Minibinder variants against a DUF4325 domain-containing protein from Helicobacter

Target sequence: MLNVAEIIGKNIGVTTEDGEKLHNKIKETYKEGQKIEVSFDKVMVISHFLNVAIGKLYFEFPETSWDSLDKDIVYRGLSEDDDSLLKKEVIETAKFQSKNPNKAEEIQRKVLRRK

Starting binder sequence: SKEELKRKLKKLKKELKKADREEILEIVDELKDIKDEIIDSKFLDKKEKEKFKREFRRIMKMIDAFAEIDEEALRILAIALVKLMMFFLN

Predicted complex (target, then binder):
């Protein structure tokens, strides 16, 4: 079981840096066909964190792996609102953008303009 | 103007890095005023305004939860508000 608060050292999932910590831990642990639990107990999150930590998986793994990512990674401890954010927005958006590179490029272009 | 807001946000971000708890809360109140200016402007279309409002509210809920307990969490969240606004103004 992966404990998010322990992995990021905080009770808030906000920053890119902390999102990358969780992302890397999931990738290190993930093995197709083996369920892993990711616990958000005592952690509040925003969409940016979830996009970096979890959404990014759907860009890095091929579409043939998406069903396994959906089934084998079990998210615990999210509030109803945060669970809905993850499943209905973060993951859905990542899947859509991974299939539609022009849209992903548009979003990245907005981020680069901030620099 | 949009550029005036961006400059103000950059200045507030710098102040947040060294602010104490009371100063952070004062800056958060100022950020609420800037949020209202962005919402009342024509900088964003209807869909962008709805997404901006939703994300701003999520961060504010977290600020309310941590305001009296953890100054570093409060600083991180206040900086996230600035970054959110800069993103939507760009």
């Amino acid at each position: 079981m992966l404990n998010v608060a322990e992995i990021i050292g905080k009770n808030i999932g906000v920053t890119t840096e902390d999102g990358e910590k969780l992302h890397n831990k999931i990738k290190e642990t993930y093995k197709e066909g083996q369920k892993i639990e990711v616990s958000f107990d005592k952690v509040m999150v925003i969409s940016h964190f979830l996009n970096v930590a979890i959404g990014k998986l759907y860009f890095e793994f091929p579409e043939t792996s998406w069903d396994s990512l959906d089934k084998d990674i079990v998210y615990r401890g999210l509030s109803e609102d945060d669970d809905s954010l993850l499943k209905k927005e973060v993951i859905e958006t990542a899947k859509f953008q991974s299939k539609n590179p022009n849209k992903a490029e548009e979003i990245q272009r907005k981020v680069l303009r901030r620099k | 103007s949009k550029e005036e807001l961006k400059r103000k946000l950059k200045k507030l971000k710098k102040e947040l890095k060294k602010a104490d708890r009371e100063e952070i809360l004062e800056i958060v109140d100022e950020l609420k005023d800037i949020k209202d200016e962005i919402i009342d402007s024509k900088f964003l279309d209807k869909k962008e305004k709805e997404k901006f409002k939703r994300e701003f509210r999520r961060i504010m809920k977290m600020i309310d939860a941590f305001a009296e307990i953890d100054e570093e969490a409060l600083r991180i969240l206040a900086i996230a508000l600035v970054k959110l606004m800069m993103f939507f103004l760009n």

All structures and outcomes described here are computed predictions, plausible but untested by experiment.

Variant 1. The first mutations were K61R and A65K, both in binder helix 3. K61 had formed a salt bridge with target D81, while A65 only grazed target M44. The pair was expected to help greatly, and this variant became the incumbent, the design on which further mutations were made. K65 lay against target M44, R61 kept just a faint contact with target D81, and binder N90 lost its packing with target R114. Lysine's long aliphatic stem may have covered the methionine better than alanine could, though neither mutation was tried alone.

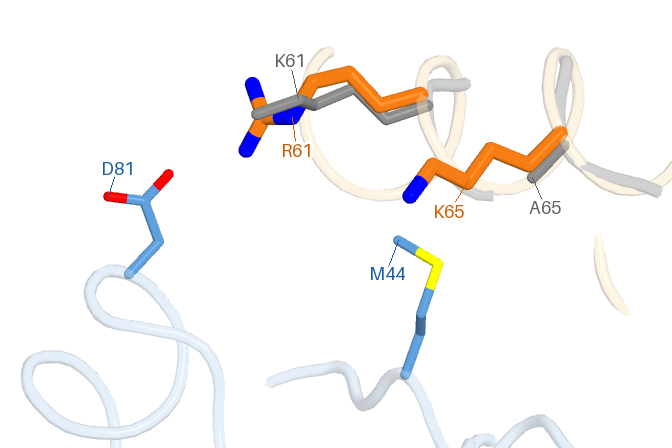
K61R and A65K beside target M44 and D81, with old side chains in gray, new ones in orange and target residues in blue. Throughout, dashed lines are the polar contacts of just the one model drawn; a bond that most other predictions lack is treated as absent in the text.

Variant 2. E55Q in helix 3 came with K83Y in helix 4. E55 had hydrogen-bonded to target S47 while sitting near the like-charged target E89, and K83 had brushed target R114 and K115. These mutations were expected to hurt badly. The binder could no longer be placed reliably, suggesting that any relief of charge repulsion was outweighed by other losses.

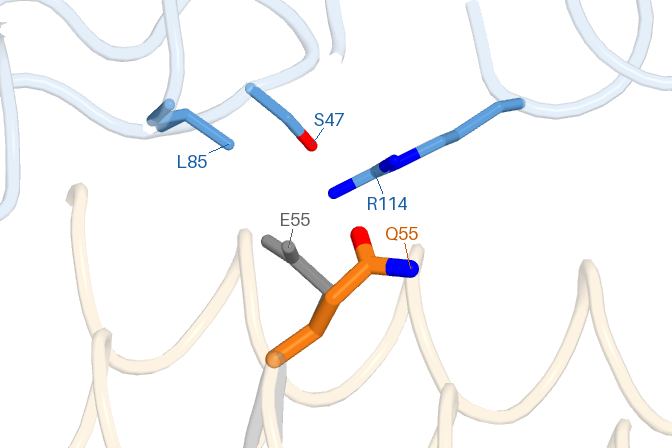
E55Q laid onto the incumbent's pose, with target S47, L85 and R114.

Variant 3. E55S shortened the hydrogen-bonding partner of target S47, and L77V shortened a helix 4 residue that rested on target I12. The model expected this to hurt severely and gave no dependable binding arrangement. Both smaller side chains may have fallen short of their partners.

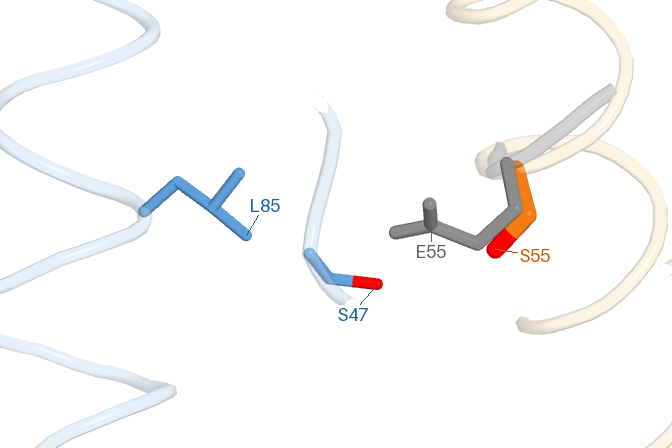
E55S laid onto the incumbent's pose, with target S47 and L85.

Variant 4. E55T again altered the partner of target S47, alongside I76D in helix 4, where isoleucine had nestled against target K10, I12 and V14. Together they were expected to hurt greatly, and the docking became uncertain. Burying a carboxylate against nonpolar side chains is costly, which made D76 a plausible culprit, although losing E55 could also have contributed.

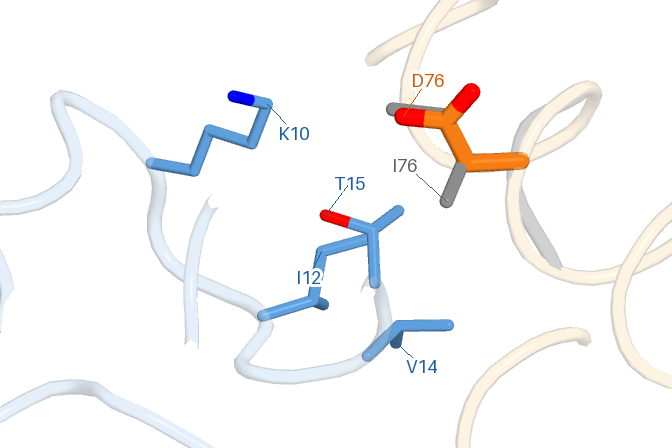
I76D laid onto the incumbent's pose, with target K10, I12, V14 and T15.

Variant 5. R61E reversed a charge at the edge of target D81, and F66M replaced a helix 3 ring lying against target N11 and I12. The combination was expected to hurt substantially. No trustworthy complex emerged; repulsion from the aspartate and loss of the flat aromatic surface were both possible causes.

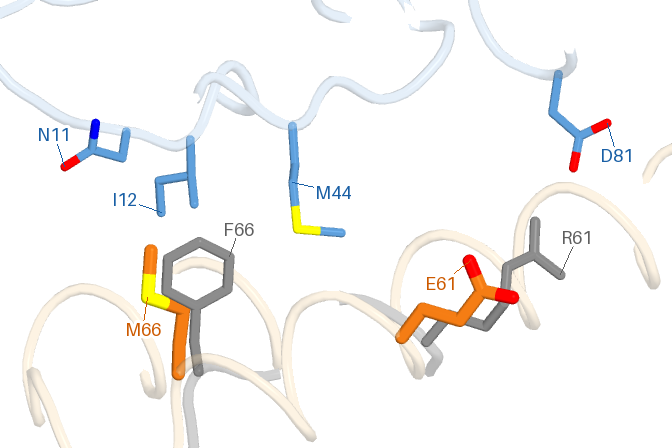
F66M and R61E with target N11, I12, M44 and D81.

Variant 6. L16I in helix 1 and I38V in helix 2 changed residues with no lasting target contact. They were expected to help, and both passed into the new incumbent. Neither replacement reached the target, so contacts did not explain the gain. Altered packing within the binder was one possibility.

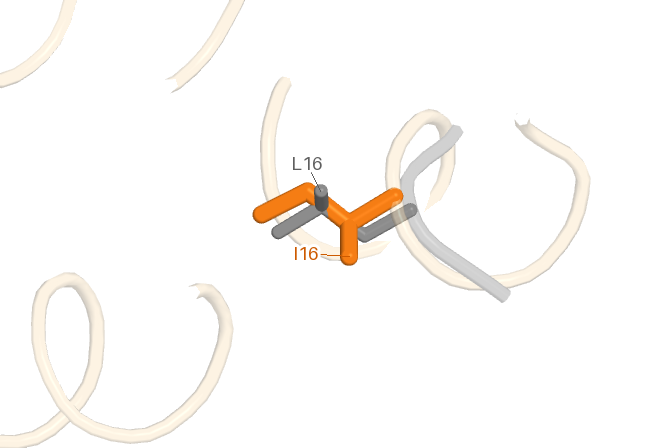
L16I, with no target residue near enough to draw.

Variant 7. I69T changed a loop residue that stayed clear of the target, while A73K enlarged a helix 4 residue packed against target I12. This variant was expected to hurt. K73 retained that packing and hydrogen-bonded to target N11, and other contacts appeared elsewhere, but binder M62 lost target I12 and binder I76 lost target K10. The larger residue may have unsettled its neighbours, a reminder that added contacts need not improve a design.

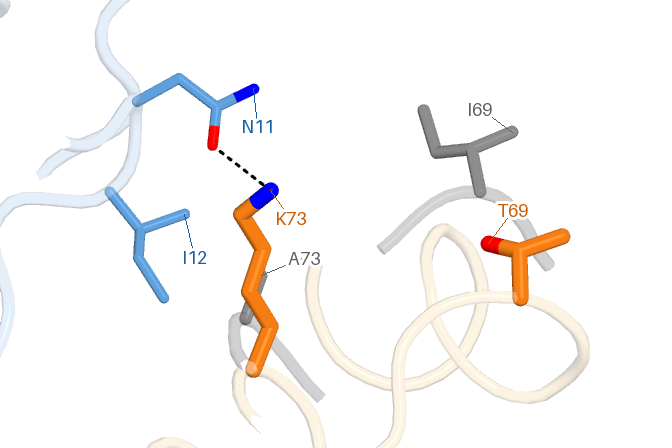
A73K and I69T with target N11 and I12.

Variant 8. A73K, at the contact with target I12, was next paired with R7E, at a helix 1 position outside the interface. Here the mutations were expected to hurt heavily, leaving the binder without a reliable placement. This fitted a preference for a small residue at position 73, though contacts could not explain why this pairing fared so poorly.

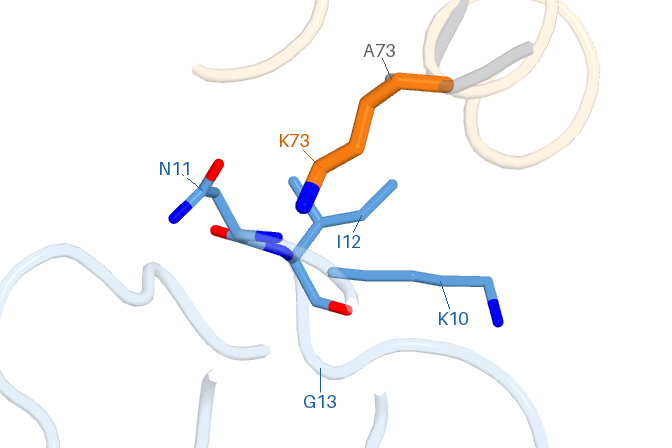
A73K laid onto the incumbent's pose, with target K10, N11, I12 and G13.

Variant 9. L25K altered a noncontacting helix 2 residue, and M62I replaced a helix 3 methionine spanning target I12, M44 and I46. Little difference was expected, and the incumbent stayed. I62 kept only target M44, while binder I59 settled against target I46, perhaps compensating for the shorter reach.

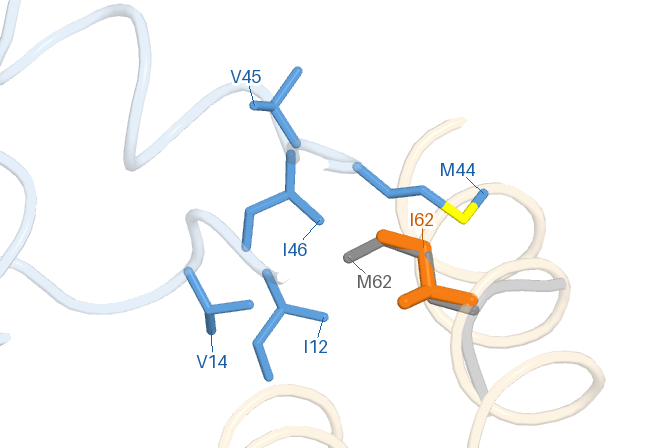
M62I with target I12, V14, M44, V45 and I46.

Variant 10. K51L in helix 3 removed a glancing contact with target E89, and L77F enlarged the residue resting on target I12. The pair was expected to hurt sharply, and no clear binding mode remained. Taken with variant 3, this hinted that position 77 needed leucine's shape as well as its hydrophobicity, but both variants carried a second mutation.

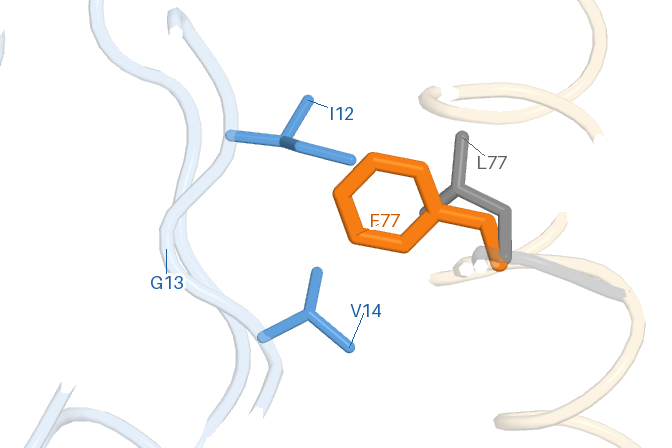
L77F laid onto the incumbent's pose, with target I12, G13 and V14.

Variant 11. R58Y and M62E both fell in helix 3. R58 had formed a salt bridge with target D82 and lain along target I46 and L85, while M62 had covered target I12, M44 and I46. Replacing them was expected to hurt greatly. The complex became uncertain, plausibly because a salt bridge was removed just as a charge entered a nonpolar patch.

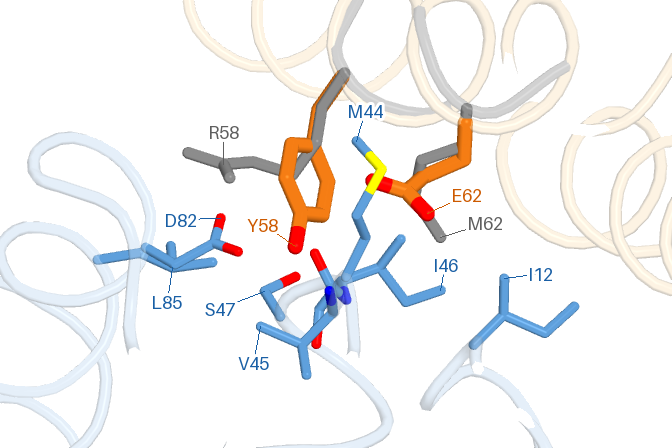
R58Y and M62E laid onto the incumbent's pose, with target I12, M44, V45, I46, S47, D82 and L85.

Variant 12. R58A trimmed the arginine that engaged target D82, I46 and L85, and F87Q changed a helix 4 residue with no persistent target contact. This too was expected to hurt badly. The binder shifted: A58 had no stable partner, Q87 skimmed target R114, and I59 packed against target I46. Losing both arginine's charge and its long stem was the likelier cause, consistent with variant 11.

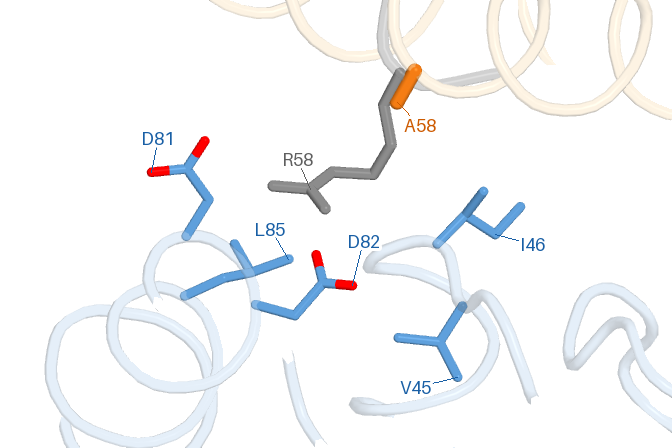
R58A with target V45, I46, D81, D82 and L85.

Variant 13. K83E and F87Y changed helix 4 residues that made no consistent target contact in the incumbent. They were expected neither to help nor to hurt, and were not kept. Y87 leaned on target K110, E83 grazed target R114 and K115, and binder I59 packed against target I46. Such contacts with the target's basic C-terminal end apparently added little.

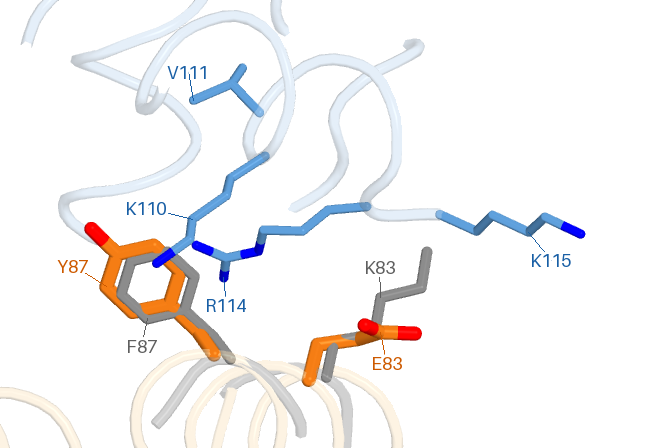
F87Y and K83E with target K110, V111, R114 and K115.

Variant 14. K13I lay in helix 1, off the interface, while K51F replaced the lysine that lightly touched target E89. The expected effect was about nil, so the incumbent stood. Binder F51 and E55 packed against target S47, and binder M62 reached target V45, without evident benefit. That K51 could be replaced here pointed more suspicion at L77F in variant 10.

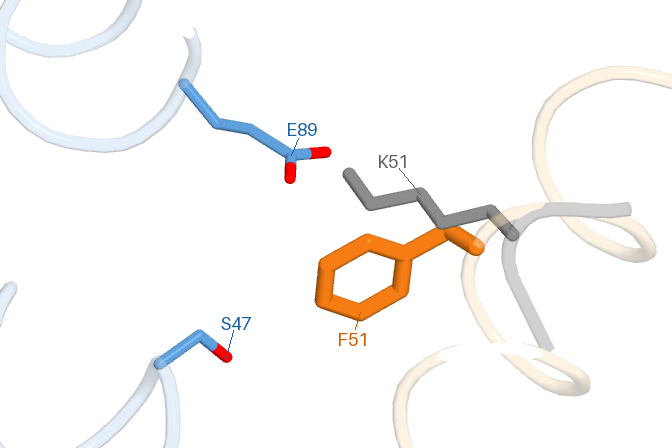
K51F with target S47 and E89.

Variant 15. R54Y replaced the helix 3 arginine salt-bridged to target E89, and F66Y added a hydroxyl to the ring against target N11 and I12. The prediction was that they would hurt severely, with no well-defined docking left. The lost charge pair, a poorly accommodated hydroxyl, or both could have been responsible.

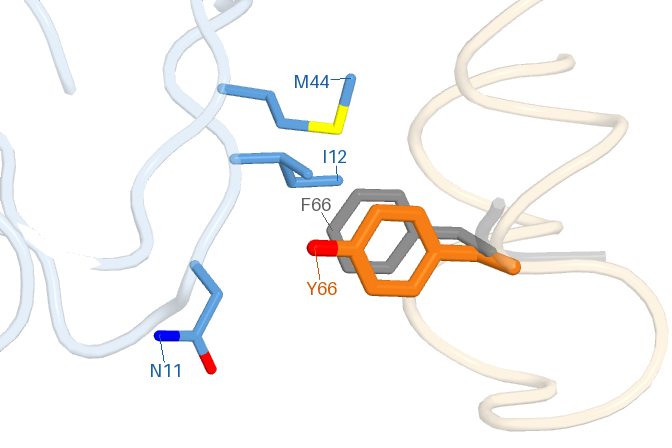
F66Y with target N11, I12 and M44.

Variant 16. I59H changed a helix 3 residue in marginal contact with target I46, and N90I changed the binder's last residue, which by then had no regular target partner. These mutations were expected to hurt. H59 packed against target I46 and binder M62 gained target V45, while I90 remained unengaged. A polar imidazole may have suited that greasy surface poorly, but the contacts gave no clear answer.

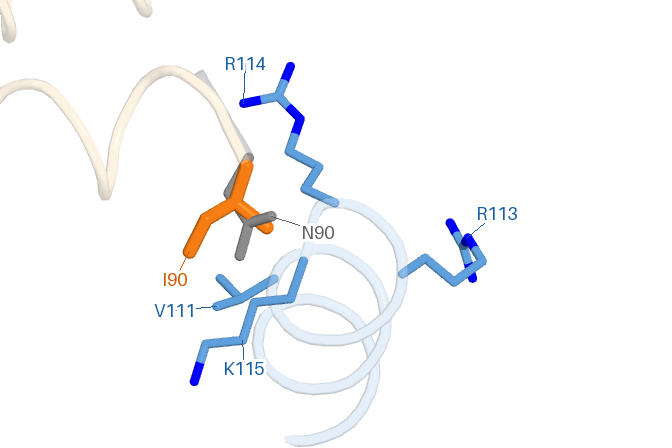
N90I with target V111, R113, R114 and K115.

Variant 17. K83N and F87E altered the helix 4 positions changed in variant 13, neither steadily touching the target. The pair was expected to help, and the variant became the incumbent. Neither new residue formed a lasting contact. Long-range attraction to the target's basic end was conceivable, but variant 13 made the same net charge change without benefit, so overall charge alone was not the explanation.

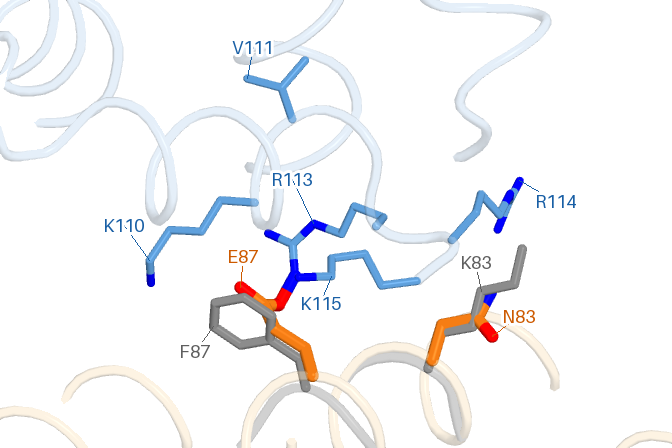
F87E and K83N with target K110, V111, R113, R114 and K115.

Variant 17 was the best design overall, carrying L16I, I38V, K61R, A65K, K83N and F87E. Together these were expected to help greatly relative to the start, and the interface was predicted with confidence.

Final binder sequence: SKEELKRKLKKLKKEIKKADREEILEIVDELKDIKDEVIDSKFLDKKEKEKFKREFRRIMRMIDKFAEIDEEALRILAIALVNLMMEFLN

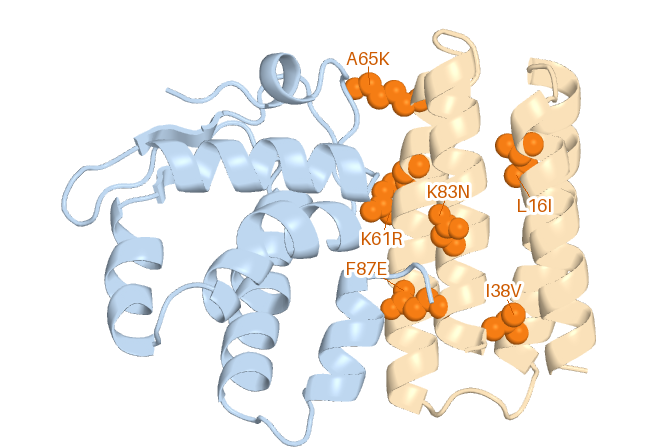
The whole final complex, with the target in pale blue, the binder in pale orange and side chains that differ from the start as orange spheres.

For this target, the predictions favored a nonpolar core built from binder helices 3 and 4. M62 covered target I12, M44 and I46; F66 met target N11 and I12; I76 lay against target K10, I12 and V14; and L77 rested on target I12. Position 62 tolerated another hydrophobic residue, isoleucine, and a long side chain at 65, introduced together with R61, reached target M44.

Beside that core, they favored specific polar partners: arginine at binder position 54 for target E89, glutamate at 55 to hydrogen-bond with target S47 and its backbone, and arginine at 58 to pair with target D82 while covering target I46 and L85. Outside the direct interface, the binder pairs I16 with V38 and N83 with E87 were preferred, for unclear reasons.

The predictions argued against acids at binder positions 62 or 76, lysine at 73, resizing L77, and replacing R54, E55, R58 or F66. Because every mutation came with a partner, each of these warnings remained an inference from pairs.